Client: How does an antibody grip a helical surface where greasy side chains lie right beside charged ones?

Consultant: It must cover the hydrocarbon without burying charges unpartnered. That is the problem on this target, vacuolar protein sorting-associated protein 28 homolog from Protostomia. All structures and binding effects here come from computation, not measurement.

Client: The target sequence is: MCKYKMDCPAALERIKEGRPITIKDDKMNISKSIADFVSLSITVMDKLRMDMHAVDQIYPDLKELYEIMSRLSILPSDFEGRDKVKCWIDKLDGMTASDVLSESESRQLVFDIESSYNAFDRVLHTSS

The starting antibody Fv is: VH: QVQLQQSGPELVKPGVSVKISCKASGYTFTNYAIYWVKQRPGQGLEWIGWIGPYRGKTKYNEKFKGKATLTADTSSSTASMQLSSLTSEDSAVYFCARFDGGIRAYWGQGTSVTVSS VL: DIVLTQSPASLAVSLGQRATISCRASESISPLLQLLFNWYQQKPGQPPKLLIYRASTLQSGIPARFSGSGSRTDFTLTINPVEADDVATYYCQQRKGDYLTFGSGTKLEIK

Here is the predicted structure of the unmutated complex.
Amino acid sequence: MCKYKMDCPAALERIKEGRPITIKDDKMNISKSIADFVSLSITVMDKLRMDMHAVDQIYPDLKELYEIMSRLSILPSDFEGRDKVKCWIDKLDGMTASDVLSESESRQLVFDIESSYNAFDRVLHTSS
Amino acid sequence: QVQLQQSGPELVKPGVSVKISCKASGYTFTNYAIYWVKQRPGQGLEWIGWIGPYRGKTKYNEKFKGKATLTADTSSSTASMQLSSLTSEDSAVYFCARFDGGIRAYWGQGTSVTVSS
Amino acid sequence: DIVLTQSPASLAVSLGQRATISCRASESISPLLQLLFNWYQQKPGQPPKLLIYRASTLQSGIPARFSGSGSRTDFTLTINPVEADDVATYYCQQRKGDYLTFGSGTKLEIK
Repeated sequence: MCKYKMDCPAALERIKEGRPITIKDDKMNISKSIADFVSLSITVMDKLRMDMHAVDQIYPDLKELYEIMSRLSILPSDFEGRDKVKCWIDKLDGMTASDVLSESESRQLVFDIESSYNAFDRVLHTSS
Repeated sequence: QVQLQQSGPELVKPGVSVKISCKASGYTFTNYAIYWVKQRPGQGLEWIGWIGPYRGKTKYNEKFKGKATLTADTSSSTASMQLSSLTSEDSAVYFCARFDGGIRAYWGQGTSVTVSS
Repeated sequence: DIVLTQSPASLAVSLGQRATISCRASESISPLLQLLFNWYQQKPGQPPKLLIYRASTLQSGIPARFSGSGSRTDFTLTINPVEADDVATYYCQQRKGDYLTFGSGTKLEIK
């Protein structure tokens, strides 16, 4: 375990030194990430509104949503929507795949995703 | 791959009910809502409501509450819409649709309902 | 409810020329809601066919002579050049929450 993790410092440095994305490439990646954020937010809210609230139905989408938000450079570092999604991921990490969110938990998750969506929308509105 | 196959045309008398169906294939039926849309002859498109097949949860456009009833049968992957107390205003083509993440739609071929006086 | 008003209701354009179809929203469409704005083509006896999604993204298999633009309250579908196969009715669409709203429609004819 320890021996395997310490065997290649240069490879780790090379992974971290990825070339800067050009301004044009950066805009294309941001636009794709914004579209993915919208599609996935709608997907999660739709599942919850259809009463699909088992952990294995929701958790993969939340993880992907968090990853997308982590790549959105236009979001403030203290963007509350990211923190809310992270809190839900941490809660679901403590549950099993077949566990089911309560109705109150499901309503709160919908509210938190919708609030994150609206907050992101305000960031985009003020940045344009 | 994603396909929505609707039932055939209906010719019905005023005052009765009709039920039209939408059979889904090419995807996990319970994972997506089925939307219903009305189009009167020579007119535009109007959203009726949606049904989530997993639990049978529904949402209706207020205009269609009491007119349309949405159901789903997961064993046959079939969504259905019943229209009650038919009048000439209900003569239309009715579409079922699935939206992918809320931004794309896969449409059924449409079902013509004609209410003859 | 968002109301989508298309203009003109009917449009006749010569082959090879540009057609411009407008869709005006009754309230300003936010940047994220704009990603839920689409354009459809519909021919008689057929379901709507998706042309443009996310306001300006061309659907796979649709010719590049179709394009979408606009923001806030004013959206435009442009067909350039117009071909005979483009005779159809065109609809804009917006999703907000659970609701789908369709534009009033624009019928394109060749003159």

Consultant: Numbering runs sequentially along each chain. HC and LC mark the antibody's heavy and light chains; unmarked residues are the target's.

Client: Briefly, what do HC Trp50Asp and LC Leu32Arg together do to binding?

Consultant: They are predicted to impair it severely, leaving no reliable bound structure. In the parent sequence, HC Trp50 in CDR-H2 rests against Arg49 and Met50, while LC Leu32 in CDR-L1 touches Tyr117, Phe120, Asp121 and Leu124. Both substitutions put charge where a hydrophobic group sat, so either could be responsible.

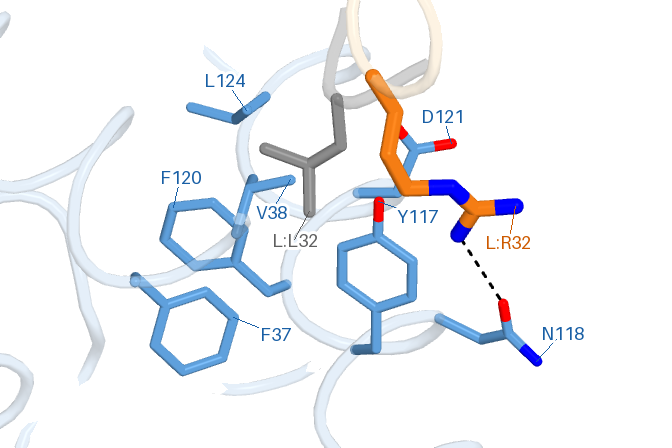
LC Leu32Arg near Tyr117, Phe120 and Asp121, with the old side chain gray, the new one orange and target residues blue. Throughout, dashed lines are the polar contacts of just the one model drawn; only those that persist from model to model count as bonds in the text.

Client: Good or bad for binding: HC Gly101Trp with LC Arg95Asn?

Consultant: Very bad, by prediction, with no trustworthy placement. HC Gly101 in CDR-H3 grazes Ser39, Ile42 and Thr43, where tryptophan may not fit. Neutral asparagine also cannot replace the salt bridge from LC Arg95, in CDR-L3, to Asp46.

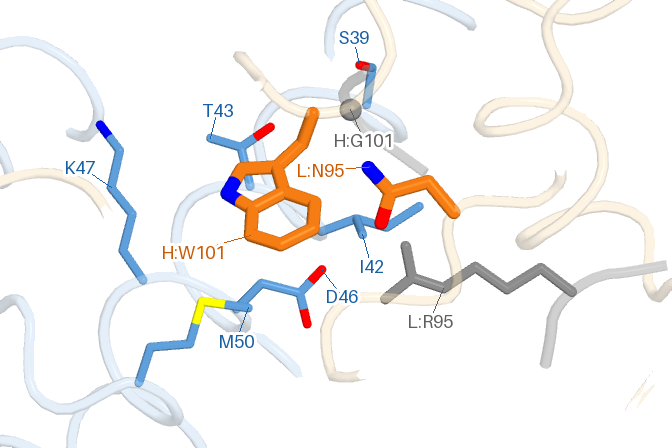
HC Gly101Trp and LC Arg95Asn with Ser39, Ile42, Thr43 and Asp46.

Client: How would you describe the impact of LC Leu36Pro?

Consultant: Negative for predicted binding. This CDR-L1 leucine covers Ile42, whereas proline only brushes Tyr117. HC Lys57 gains a hydrogen bond to the Arg49 backbone, but LC Asp98 loses its salt bridge to Arg49. Giving up the hydrophobic contact probably hurts, and proline may also distort the loop.

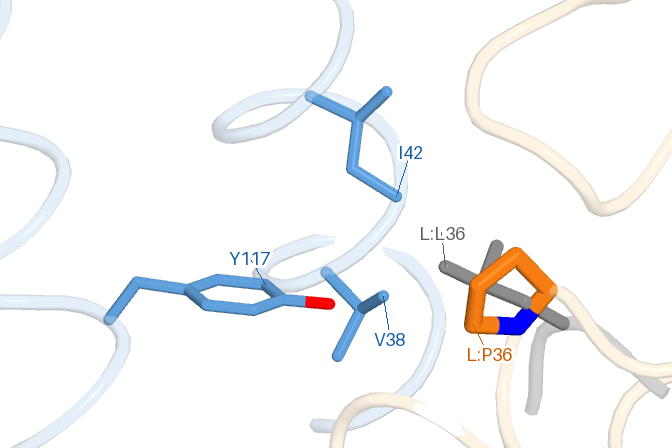
LC Leu36Pro with Val38, Ile42 and Tyr117.

Client: Would LC Arg95Tyr be worth keeping?

Consultant: No, modelled binding declines sharply, and the antibody finds no convincing position. This substitution comes alone, which suggests that the charge pairing with Asp46 matters, though a bulky ring may also fit poorly.

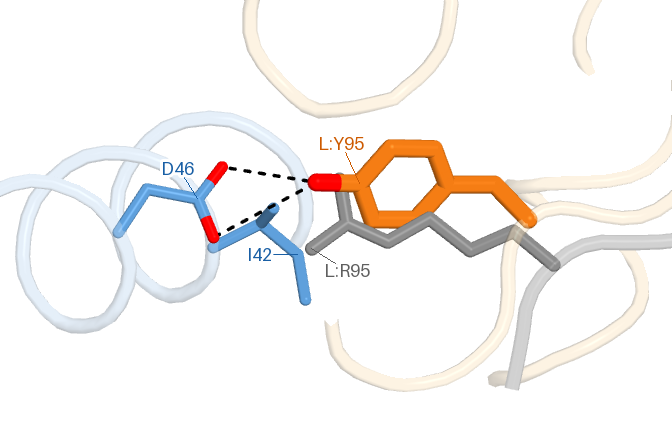
LC Arg95Tyr with Ile42 and Asp46.

Client: Is it true that LC Leu35Gln leaves binding unaffected?

Consultant: No, binding is expected to rise, and this becomes the parent sequence. Glutamine lies against Val38 as leucine does, while LC Pro31 now reaches Asp121 and LC Leu32 reaches Met45. The HC Lys57 and LC Asp98 changes seen with LC Leu36Pro recur, so they hardly explain the gain. CDR-L1 may simply seat better.

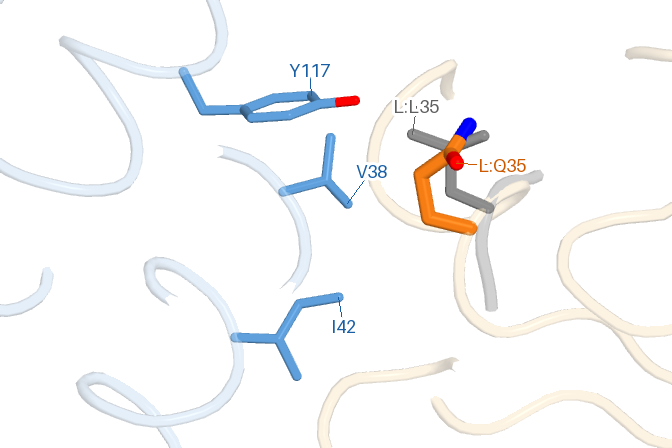
LC Leu35Gln with Val38, Ile42 and Tyr117, the old binder overlaid on the new pose.

Client: Briefly, LC Pro31Ser with LC Gly97Asp?

Consultant: No real effect is predicted, so the parent sequence stays. In CDR-L1, serine trades proline's packing on Asp121 for hydrogen bonds to Tyr117 and Asp121. In CDR-L3, aspartate forms a salt bridge with Arg49, which glycine scarcely reaches. Such polar contacts may only repay the cost of displacing water.

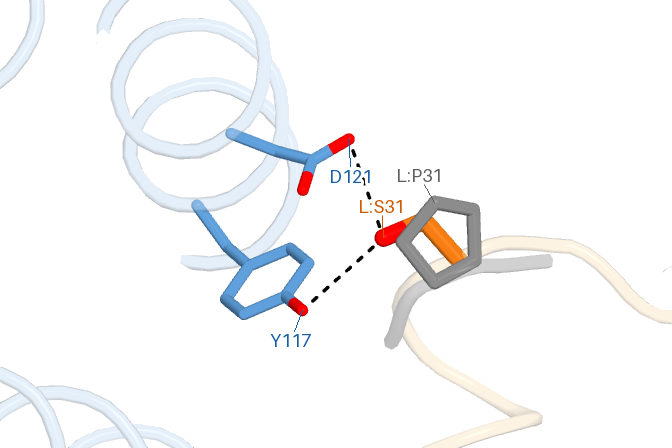
LC Pro31Ser with Tyr117 and Asp121.

Client: Good or bad: LC Pro31Ser with LC Gly97Phe?

Consultant: Good for computed binding, and both carry forward. Serine makes the same hydrogen bonds, while phenylalanine settles against Met45 and Arg49. Only LC position 97 differs from the previous variant, so the ring outperforms aspartate, probably by covering methionine and the hydrocarbon stem of arginine.

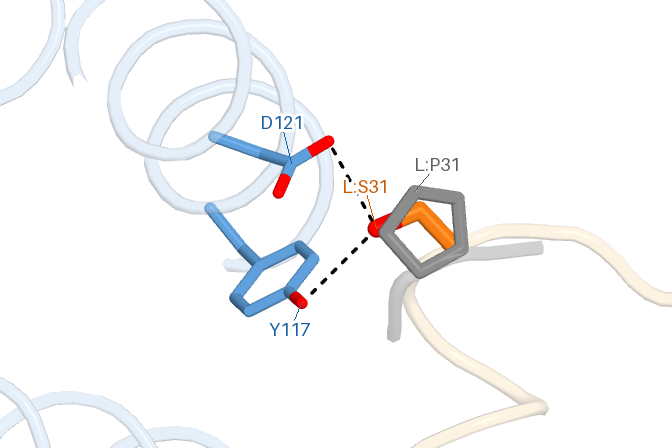
LC Pro31Ser beside the target's Tyr117 and Asp121.

Client: How would you describe the impact of LC Leu32Asp with LC Arg54Gly?

Consultant: Strongly negative in the prediction, with no dependable complex. LC Leu32 now nestles among Met45, Glu114 and Tyr117, where aspartate would bring negative charge near a glutamate. Glycine also removes the contact between LC Arg54, in CDR-L2, and Val38. Their effects cannot be separated.

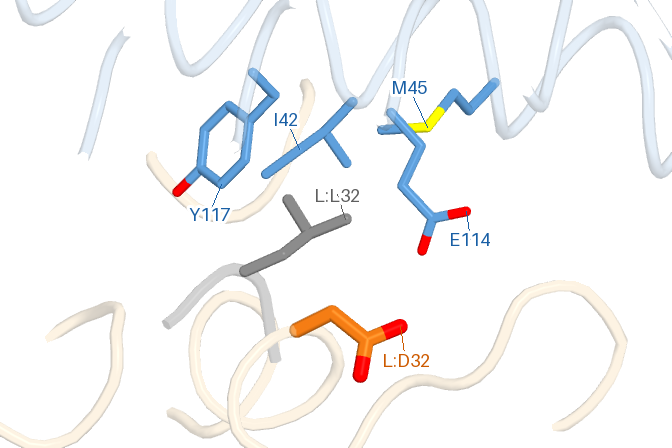
LC Leu32Asp with Met45, Glu114 and Tyr117.

Client: Would HC Tyr32Asn with LC Lys96Thr be worth keeping?

Consultant: Yes, predicted binding improves, and both join the parent sequence. Their own contacts do not explain it: HC position 32, in CDR-H1, only skims Met50 either way, and LC position 96, in CDR-L3, has no lasting target contact. However, the HC Gly101 backbone gains a hydrogen bond to Ser39, and HC Ile103 and LC Phe97 close onto Ile42. The benefit may come indirectly, through loop positioning.

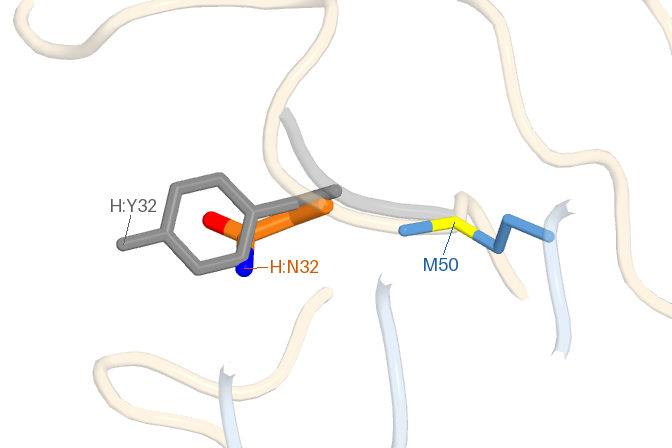
HC Tyr32Asn with Met50.

Client: Is it true that LC Gln35Tyr with LC Arg95Glu leaves binding unaffected?

Consultant: No, it is expected to drop. LC Gln35 by now packs against and hydrogen-bonds to Tyr117; tyrosine retains only the Val38 contact. Glutamate loses the salt bridge to Asp46, which would repel it. CDR-H3 also loses contacts with Ser39 and Ile42, and new heavy-chain contacts with Arg49 and Gln57 apparently fail to compensate.

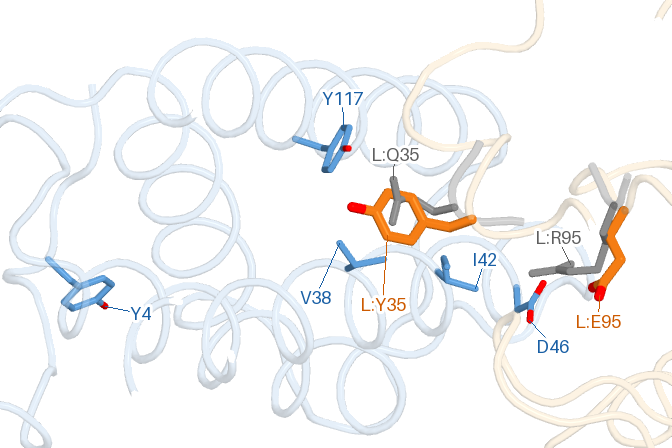
LC Gln35Tyr and LC Arg95Glu with Val38, Asp46 and Tyr117.

Client: Briefly, HC Arg55Lys and binding?

Consultant: Essentially no predicted effect, so arginine stays. In CDR-H2, lysine keeps the packing on Asp51 but loses the hydrogen bond to its backbone, while HC Tyr54 gains one to Gln57. The trade may be about even.

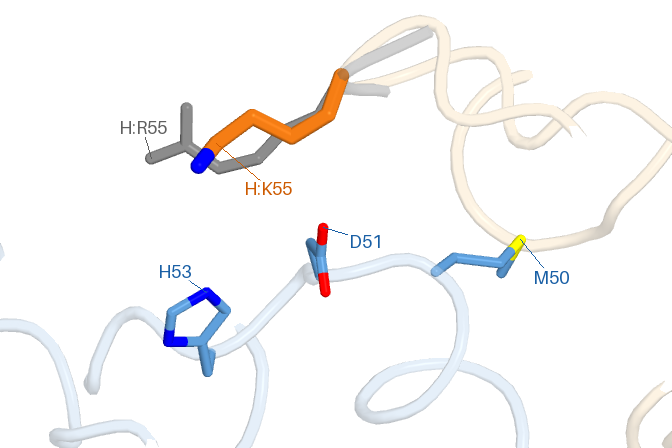
HC Arg55Lys with Met50, Asp51 and His53.

Client: Good or bad: LC Leu32Ser?

Consultant: Very bad for modelled binding. Serine still touches Tyr117 but no longer reaches Met45 or Glu114, and neighbouring LC Ser31 loses its hydrogen bond to Tyr117. This lone substitution suggests that leucine's hydrophobic bulk anchors the loop, consistent with both charged replacements.

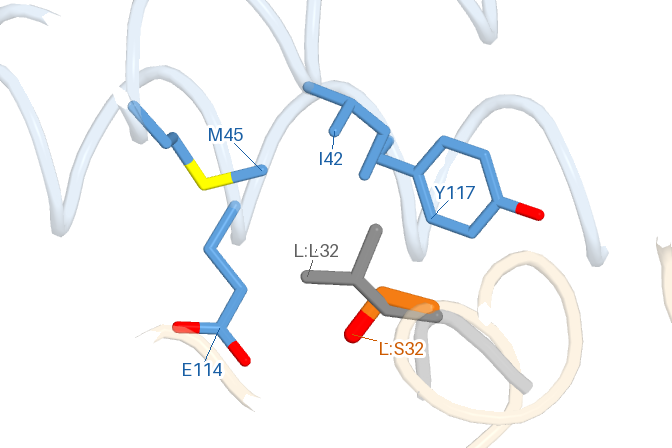
LC Leu32Ser with Met45, Glu114 and Tyr117.

Client: How would you describe the impact of LC Ser31Pro with LC Gln35Leu?

Consultant: Negative, by prediction. Both restore starting residues. Proline sits loosely by Tyr117 and Asp121 without serine's hydrogen bonds, and leucine packs on Val38 and Tyr117 without glutamine's. Those bonds seem useful collectively, though their individual shares are unclear.

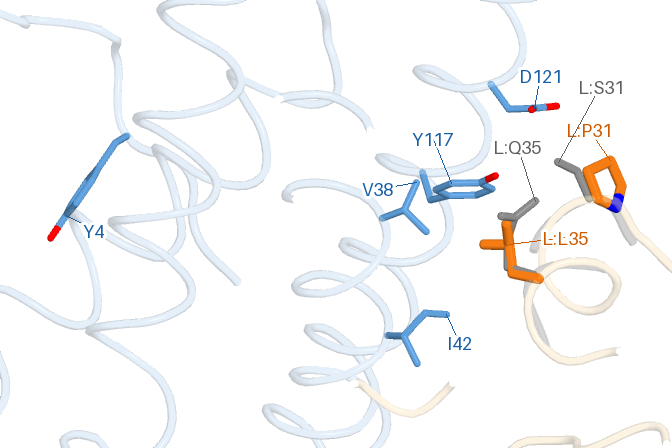
LC Ser31Pro and LC Gln35Leu with Val38, Tyr117 and Asp121.

Client: Would HC Asn31Tyr with LC Leu36Asn be worth keeping?

Consultant: No, computed binding falls steeply. In CDR-H1, tyrosine packs on Met52, which asparagine only grazes. LC Asn36 still meets Ile42, but the HC Ile103 contact there disappears, as does the HC Gly101 bond to Ser39. A polar amide may suit this greasy spot poorly, although the tyrosine could also be responsible.

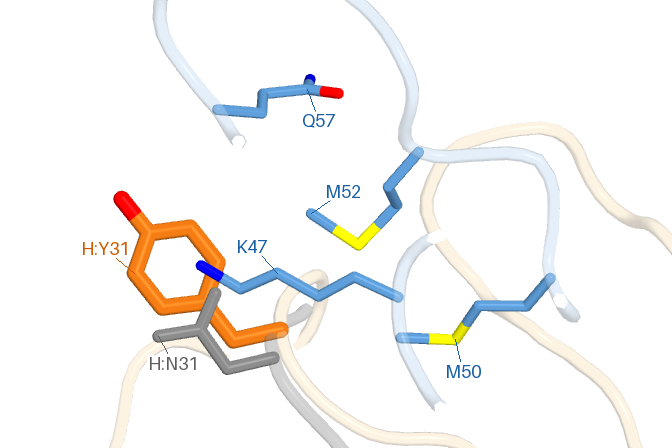
HC Asn31Tyr with Lys47, Met50, Met52 and Gln57.

Client: Which design comes out best?

Consultant: The one carrying HC Tyr32Asn and LC Pro31Ser, Leu35Gln, Lys96Thr and Gly97Phe. It is predicted to bind far better than the start, with a confidently modelled interface.

Its sequence is: VH: QVQLQQSGPELVKPGVSVKISCKASGYTFTNNAIYWVKQRPGQGLEWIGWIGPYRGKTKYNEKFKGKATLTADTSSSTASMQLSSLTSEDSAVYFCARFDGGIRAYWGQGTSVTVSS VL: DIVLTQSPASLAVSLGQRATISCRASESISSLLQQLFNWYQQKPGQPPKLLIYRASTLQSGIPARFSGSGSRTDFTLTINPVEADDVATYYCQQRTFDYLTFGSGTKLEIK

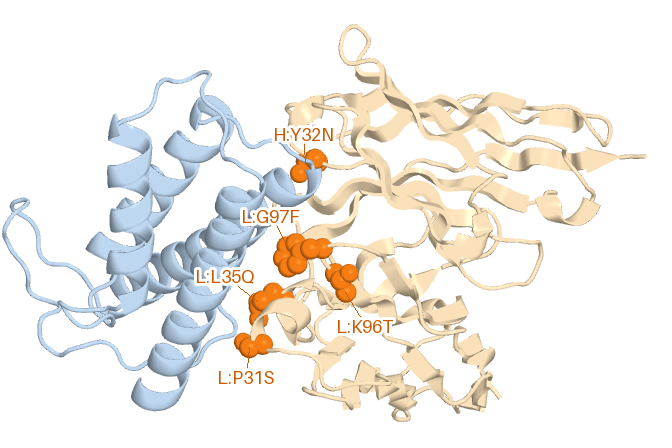
The final complex, with the target pale blue, the binder pale orange and side chains that differ from the start as orange spheres.

Client: What does this target want from a binder?

Consultant: The predictions favor hydrophobic side chains over Ile42 and Met45: leucines at LC 32 and 36, phenylalanine at LC 97 and isoleucine at HC 103. Beside them, they favor LC Arg95 pairing with Asp46, and neutral hydrogen-bonding residues, LC Ser31 toward Tyr117 and Asp121 and LC Gln35 toward Tyr117.

The best model also has the HC Gly101 backbone bonding to Ser39, HC Trp50 and HC Tyr54 covering Met50 and Met52, and salt bridges from HC Lys57 to Asp51 and LC Asp98 to Arg49, though none is tested alone. HC 55 accepts arginine or lysine.

The predictions argue against shrinking LC Leu32, putting proline at LC 36 or replacing LC Arg95. Less certainly, they disfavor charge at LC 32 or HC 50, a polar residue at LC 36 and bulk at HC 101.